# Sequence changes in a nanobody designed against a bacterial putative restriction endonuclease domain-containing protein

Target: MILPGGFKLPNGAERSPDASWIHKDRWNSLTPAEKEKFAPLCPDFVAELMSPSDSLEKTRLKMQEYMENGARLGWLINRRQKQVEIYRPDQEVEILQNPQFLSGETILPDFTLDLTDIW

Starting nanobody (the binder), numbered sequentially rather than by an antibody scheme: QVQLVESGGGLVQAGGSLRLSCAASGRTSSIRSVGWFRQAQGKEREFVATILLRSGKTYYTNSVKGRFTISRDDATNTVYLQMNSLKPEDTAIYYCAALTLLSGIVSTNELIYDYWGQGTQVTVSS

In silico complex, binder last:
Amino acid sequence: MILPGGFKLPNGAERSPDASWIHKDRWNSLTPAEKEKFAPLCPDFVAELMSPSDSLEKTRLKMQEYMENGARLGWLINRRQKQVEIYRPDQEVEILQNPQFLSGETILPDFTLDLTDIW
Amino acid sequence: QVQLVESGGGLVQAGGSLRLSCAASGRTSSIRSVGWFRQAQGKEREFVATILLRSGKTYYTNSVKGRFTISRDDATNTVYLQMNSLKPEDTAIYYCAALTLLSGIVSTNELIYDYWGQGTQVTVSS
Repeated sequence: MILPGGFKLPNGAERSPDASWIHKDRWNSLTPAEKEKFAPLCPDFVAELMSPSDSLEKTRLKMQEYMENGARLGWLINRRQKQVEIYRPDQEVEILQNPQFLSGETILPDFTLDLTDIW
Repeated sequence: QVQLVESGGGLVQAGGSLRLSCAASGRTSSIRSVGWFRQAQGKEREFVATILLRSGKTYYTNSVKGRFTISRDDATNTVYLQMNSLKPEDTAIYYCAALTLLSGIVSTNELIYDYWGQGTQVTVSS
């Protein structure tokens, strides 16, 4: 499920990624009260779209935090530099310059970002 | 807070044409893409077509390629589905849906669309 909400990560941090996706079984295991505030889980997928005021280094730290807390795929999208960083658990960050498409991979089947619509 | 209203459904003979409209109101500047889904009686809702509003790019399910065209009129906040060469298998309730999360997302998964119309019936008689 794509949700514009906030999450309370296993490490206790409260985060509100620009985009997130959670497998429906995990989301449906929450009570209605938990869904109305910072949900006590880390999304399976997160994306951060940098605004001009965002620090790249602070955003990278958030991306690493998501991966350490259970996220399985993350996108850091830097529109100013037309650069994408792809985060996967226990792997080196993949940096793409001016890519056209991003795949949700096995985590988000049937889910593609057409970056030419963003740049 | 986006509201979507479909119109243009009806009864048509096989081989005929219909044009569906999806009029958007409310916070329409938040809409990144509009998709059409359909649900035949006794079946799961399925993806038909989508248009990315920034670029105008379009995507279609295979069974409608060459017969259906999705388009938009930005002045009226309306998206259209032109359906030509209609077949009895196209009979369904047609829903428009809006995605507001990210620009550029192409997905057939109905769960990522944030807003839905109430649907319009299309019936194709043989």

All structures and changes in binding were computational predictions, not laboratory measurements.

Variant 1. Upon G104P in the binder's CDR3, the complex was predicted to form far less readily than with the parent, the best design so far (here the starting sequence). The backbone of G104 had hydrogen-bonded to the backbone of target D114 and to target D117, whereas the variant could not be placed with confidence. Proline lacks an amide hydrogen and restricts the backbone, either of which could have disrupted these bonds. The parent was kept.

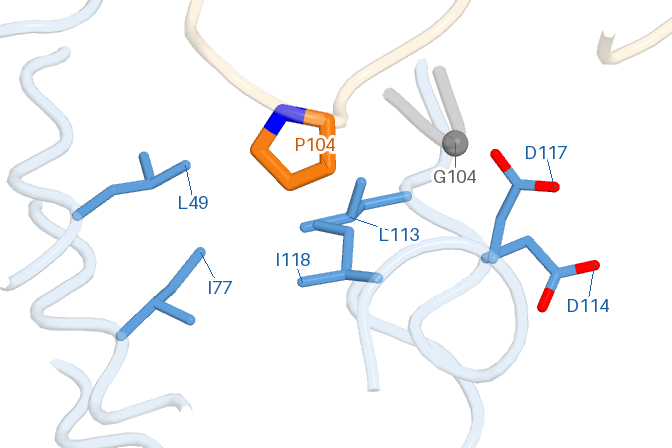
G104P overlaid on the parent's pose near target L113, D114 and D117, with the old side chain gray, the new one orange and target residues blue. Dashes in these pictures mark polar contacts in a single prediction; the text follows the consensus of the predictions, so the two can differ.

Variant 2. With I105V and L111E in CDR3, predicted binding fell far below the parent's, and neither change was kept. Binder I105 had packed against F111 and L113 in a target strand, while binder L111 had made no consistent contact. No reliable pose emerged. Valine's shorter side chain may have underfilled this hydrophobic site, although the changes were not separated.

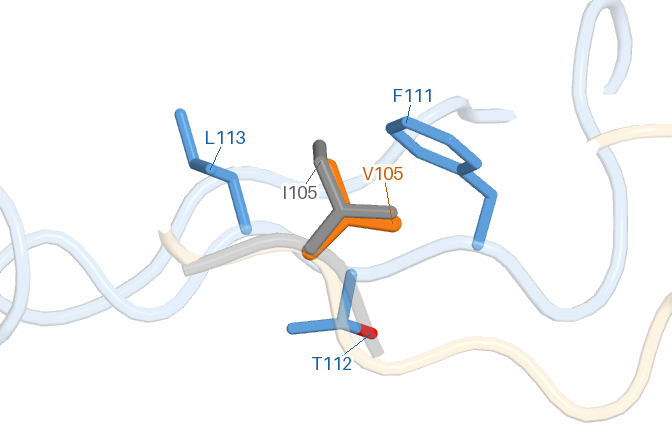
I105V with target F111, T112 and L113.

Variant 3. Carrying K57R in CDR2 with L102M and T108S in CDR3, the binder was predicted to outperform the parent by a wide margin, and it became the new parent. R57 kept the lysine's salt bridge to target D114 and packed against that residue, but lost the hydrogen bond to target T116. M102 retained the leucine's contacts with target A19 and L49 and also reached L113, as might suit a longer, flexible side chain in a hydrophobic pocket. S108 formed a backbone hydrogen bond with target D110, which threonine had only grazed. Elsewhere, binder L52 and S55 gained packing on target D114 and D117, respectively, and binder S103 lost its hydrogen bond to D117. This variant alone could not apportion the gain.

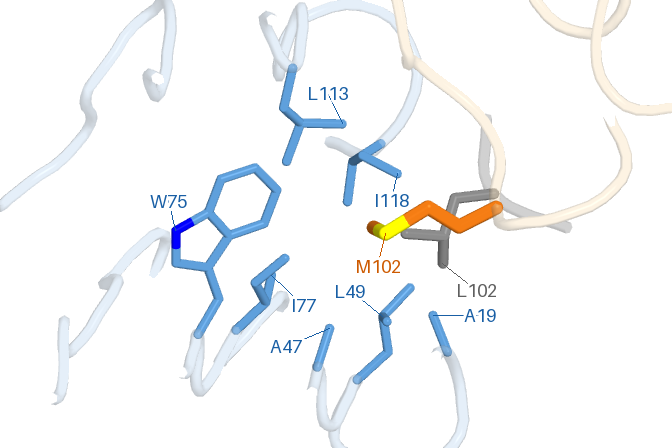
L102M with target A19, L49, W75 and L113.

Variant 4. Upon V106L in CDR3, the modelled complex formed far less readily, and the change was dropped. V106 had paired through its backbone with target T112, but the leucine variant had no dependable pose. Leucine can make the same backbone bond, so the loss may have reflected its greater bulk or its weaker preference for an extended strand.

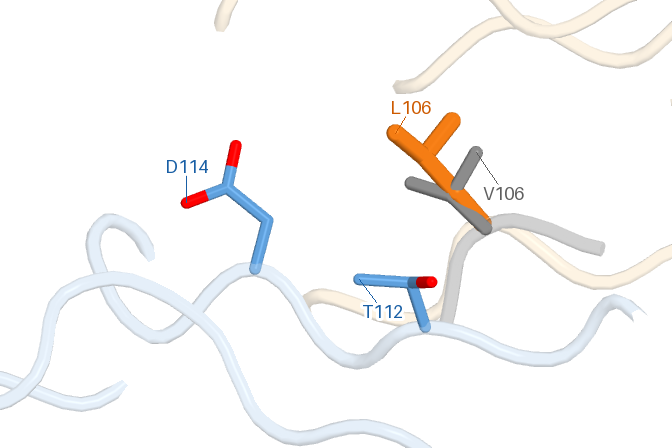
V106L beside target T112 and D114.

Variant 5. R57K, L99A and M102L together gave a large predicted regression, so the parent stood. Binder R57 had formed a salt bridge with target D114, M102 had packed on target A19, L49 and L113, and L99 in CDR3 had only brushed target I2. The variant's placement was uncertain. K57 and L102 had both supported a pose in the starting design, which cast suspicion on L99A, perhaps through lost support for the loop, without isolating it.

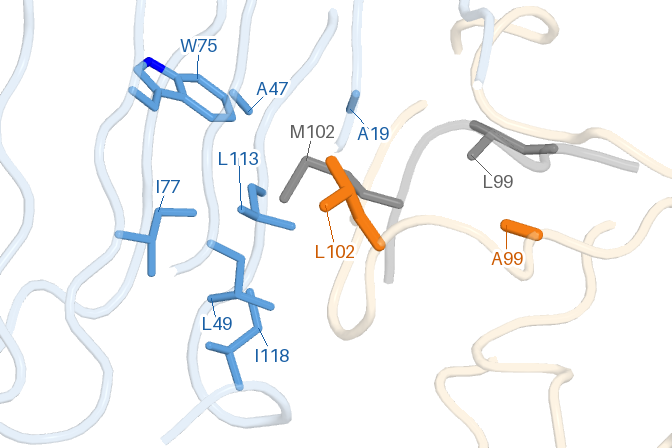
M102L and L99A, shown with target A19, L49, W75 and L113.

Variant 6. With S108G and I112M in CDR3, the binder was predicted to underperform the parent and was set aside. G108 kept the backbone pairing with target D110 and added another hydrogen bond to it. M112 retained the isoleucine's packing on target W21 and F111 and also reached target L108. However, binder I105 lost its packing on target L113. Two more flexible residues may have loosened the loop despite the added contacts.

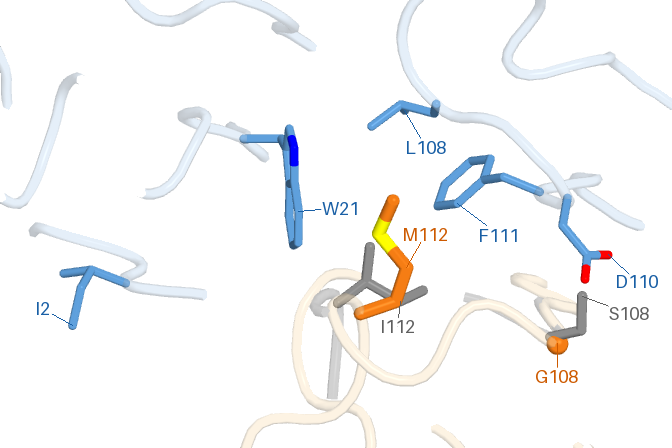
I112M and S108G with target W21, L108, D110 and F111.

Variant 7. Upon R32K in CDR1 and L111E in CDR3, the complex was predicted to form more readily, and both changes were carried forward. Neither arginine nor lysine at binder position 32 made steady contact. Binder L111 had lightly touched target M1, W21 and K24, and E111 grazed only W21. Binder L52, S55 and R57 lost some packing on target D114 and D117, so the contacts did not explain the gain. The tolerance of E111 here pointed to I105V as the likelier problem in variant 2, although the parents differed.

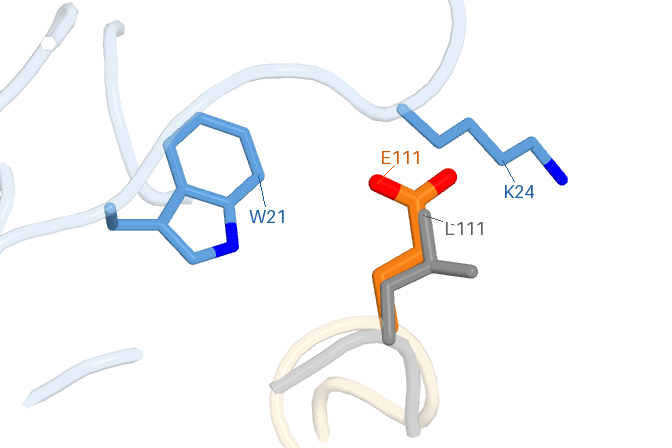
L111E near target W21 and K24.

Variant 8. S108E produced a large regression in predicted binding and was not retained. Like the serine, the glutamate paired through its backbone with target D110, so no lost bond accounted for the result. Placing a larger, negatively charged side chain near that aspartate plausibly caused repulsion or crowding.

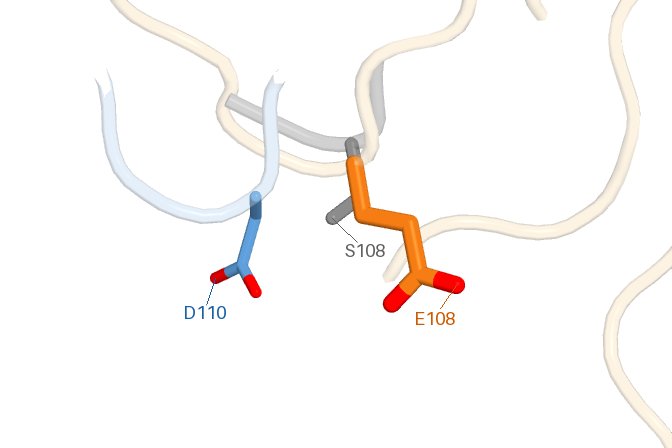
S108E beside target D110.

Variant 9. Bearing Y59F in CDR2 and E111Q in CDR3, the binder was expected to perform worse than the parent, which was kept. Y59 had hydrogen-bonded to target D114, whereas phenylalanine, lacking the hydroxyl, scarcely touched it. Binder Q111 remained peripheral, brushing target M1 as well as W21. Binder L101 gained packing on target I2, but target D117 lost its packing with binder L52 and its hydrogen bonds from the backbones of binder S55 and G104. The weakened network around the two aspartates was a plausible cause, though neither change was tested alone.

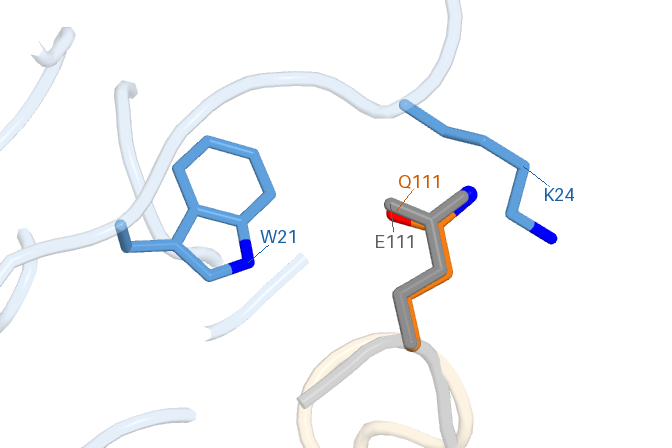
E111Q near target W21 and K24.

Variant 10. Upon the reversion S108T, the complex was predicted to form less readily, so serine stayed. The backbone bond to target D110 persisted and binder L101 gained packing on target I2, leaving the decline unexplained by contacts. Threonine's extra methyl group may have constrained the loop unfavorably. This single change suggested that T108S had contributed to the gain in variant 3.

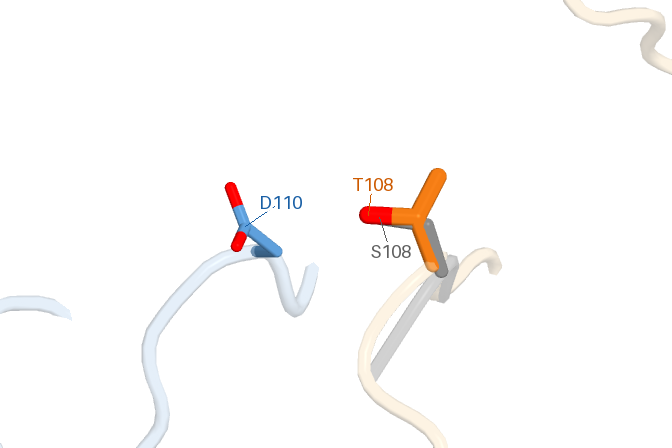
S108T beside target D110.

Variant 11. G104L, I105P and S108A together put predicted binding far below the parent's, and all were discarded. Binder G104 had hydrogen-bonded to target D114 and D117, I105 had packed on target F111 and L113, and S108 had paired with target D110. No trustworthy pose remained. Bulk at position 104 and proline at 105 could each have distorted the segment running along the target strand.

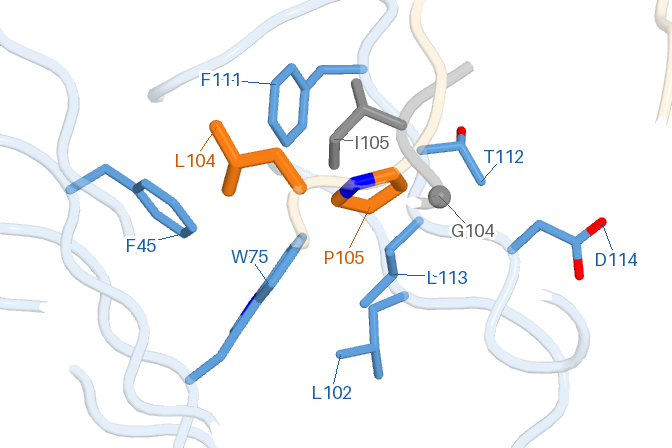
I105P and G104L overlaid on the parent's pose near target F111, T112, L113 and D114.

Variant 12. With L53W in CDR2 and V106T and S107A in CDR3, the binder was predicted to underperform greatly, and the parent was retained. L53 had made no stable contact, V106 had paired with target T112, and S107 had hydrogen-bonded to the backbone of target D110 while packing on target F111. The variant could not be positioned reliably. Threonine preserves valine's branching but is polar, alanine lacks serine's hydroxyl, and tryptophan adds bulk, so no single cause could be assigned.

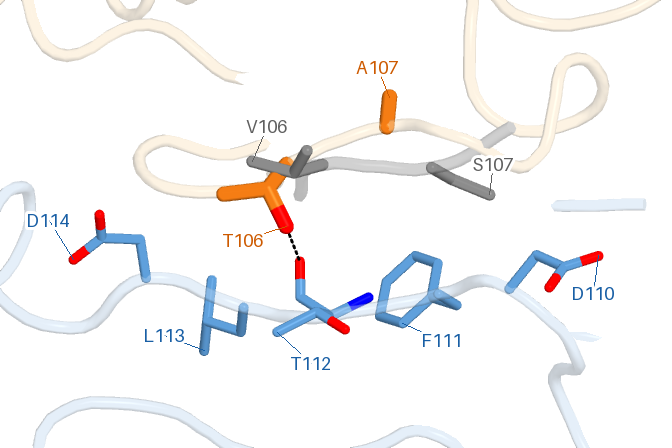
V106T and S107A along target residues D110 to D114.

Variant 13. Upon S103P in CDR3, the modelled complex formed more readily, and this variant became the parent. The serine had only skimmed target L113, D117 and I118, whereas proline packed on I118 in a target helix. Binder L52, S55 and L101 gained packing on target D114, D117 and I2, respectively, while binder N109 lost a hydrogen bond to the backbone of target P109. Proline probably supplied nonpolar surface and steadied the loop. Unlike its neighbor G104, S103 had no hydrogen bond to the target left to sacrifice.

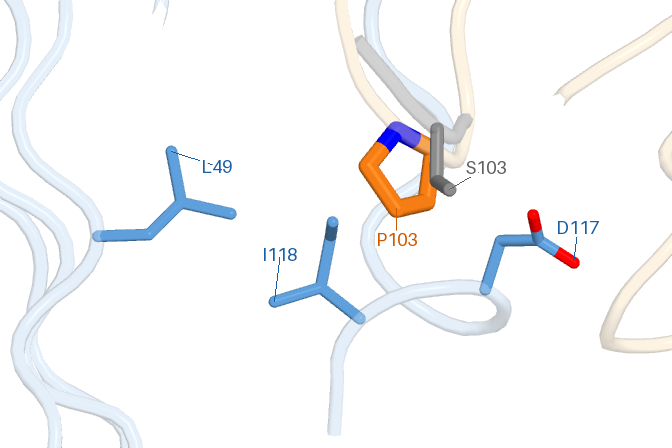
S103P with target L49, D117 and I118.

Variant 14. Y59M, P103F and S107Y amounted to a large predicted step back and were not kept. In the parent, Y59 had hydrogen-bonded to target D114, P103 had packed on target I118, and S107 had contacted target D110 and F111. The variant's binding mode was unresolved. Methionine could not replace the tyrosine's hydrogen bond, and aromatic rings may have been too large for the other two sites.

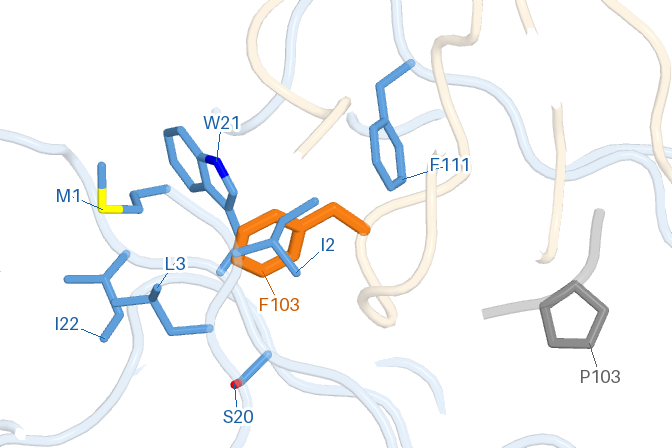
P103F overlaid on the parent's pose, with target I2, W21 and F111 among the residues drawn.

Variant 15. With the reversions M102L and S108T, the binder was predicted to fall short of the parent, which was retained. M102 had packed on target A19, L49, W75 and L113, but leucine reached only A19. T108 kept the backbone bond to target D110, and packing on target D117 shifted from binder S55 to P103. Leucine appeared to fill the pocket less well, but S108T alone had already been unfavorable, so leucine's share was unclear.

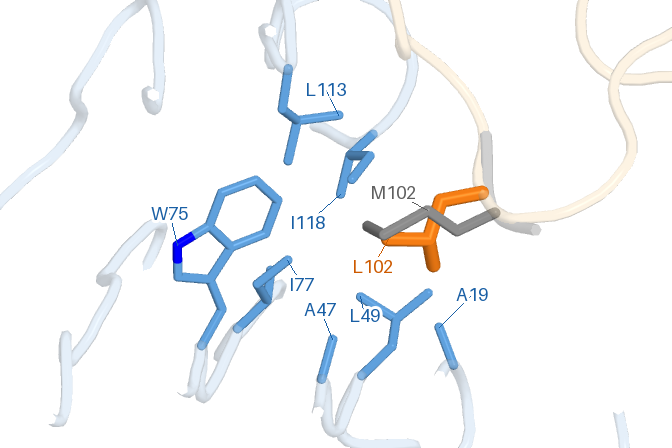
M102L with target A19, L49, W75 and L113.

Variant 16. Upon R57K, M102L and S107A, the complex was predicted to form far less readily, and the parent was kept. K57 preserved the salt bridge to target D114 and hydrogen-bonded to target T116, on which arginine had packed. L102 contacted target A19 and L49 but lost W75 and L113. A107 still packed on target F111 but lost the hydrogen bond to the backbone of target D110. Binder N109 gained contacts with target P109 and D110, while binder L52 and S55 lost packing on target D114 and D117. The new contacts apparently did not offset the combined losses.

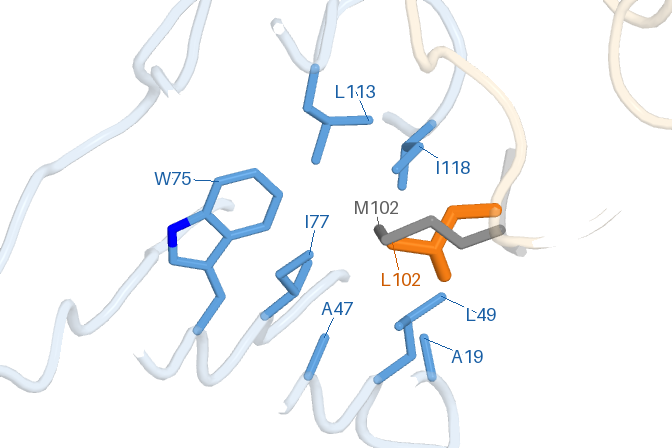
M102L among target A19, A47, L49, W75, I77, L113 and I118.

The best design was variant 13, carrying R32K, K57R, L102M, S103P, T108S and L111E. Its interface was modelled with confidence, and its predicted binding was far better than that of the starting design.

Final sequence: QVQLVESGGGLVQAGGSLRLSCAASGRTSSIKSVGWFRQAQGKEREFVATILLRSGRTYYTNSVKGRFTISRDDATNTVYLQMNSLKPEDTAIYYCAALTLMPGIVSSNEEIYDYWGQGTQVTVSS

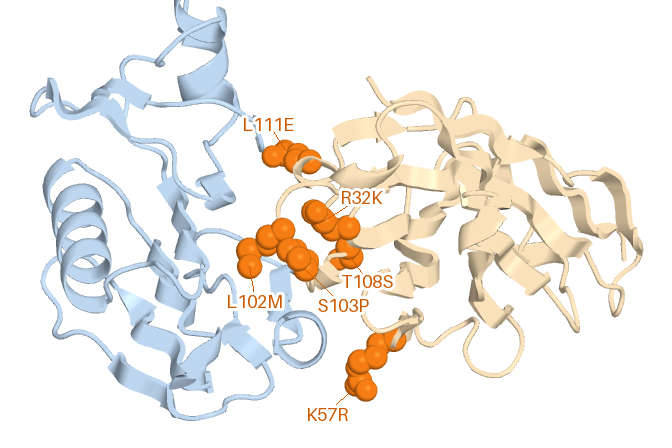
The final complex, with the target pale blue, the binder pale orange and side chains that differ from the start as orange spheres.

Overall, the predictions favored a CDR3 that ran along the target strand, with the backbones of binder G104, V106 and S108 paired to target D114, T112 and D110. They favored glycine at 104, valine at 106 and serine at 108, and disfavored proline, leucine and glutamate or threonine at those respective positions. The target's hydrophobic surface was best matched by proline at binder position 103 against I118 and, on evidence from combined changes, by methionine at 102 in the A19, L49, W75 and L113 pocket and isoleucine at 105 against F111 and L113. Binder L101 and I112 covered target I2 and F111. The preferred models gave target D114 a positive charge and a hydroxyl (binder R57 and Y59), target D117 hydrogen bonds from binder R54, S55 and G104, and the backbone of target D110 a small polar partner (binder S107). The predictions argued against removing these polar partners, adding bulk along the paired segment or placing negative charge beside target D110, and extra contacts alone did not ensure better predicted binding.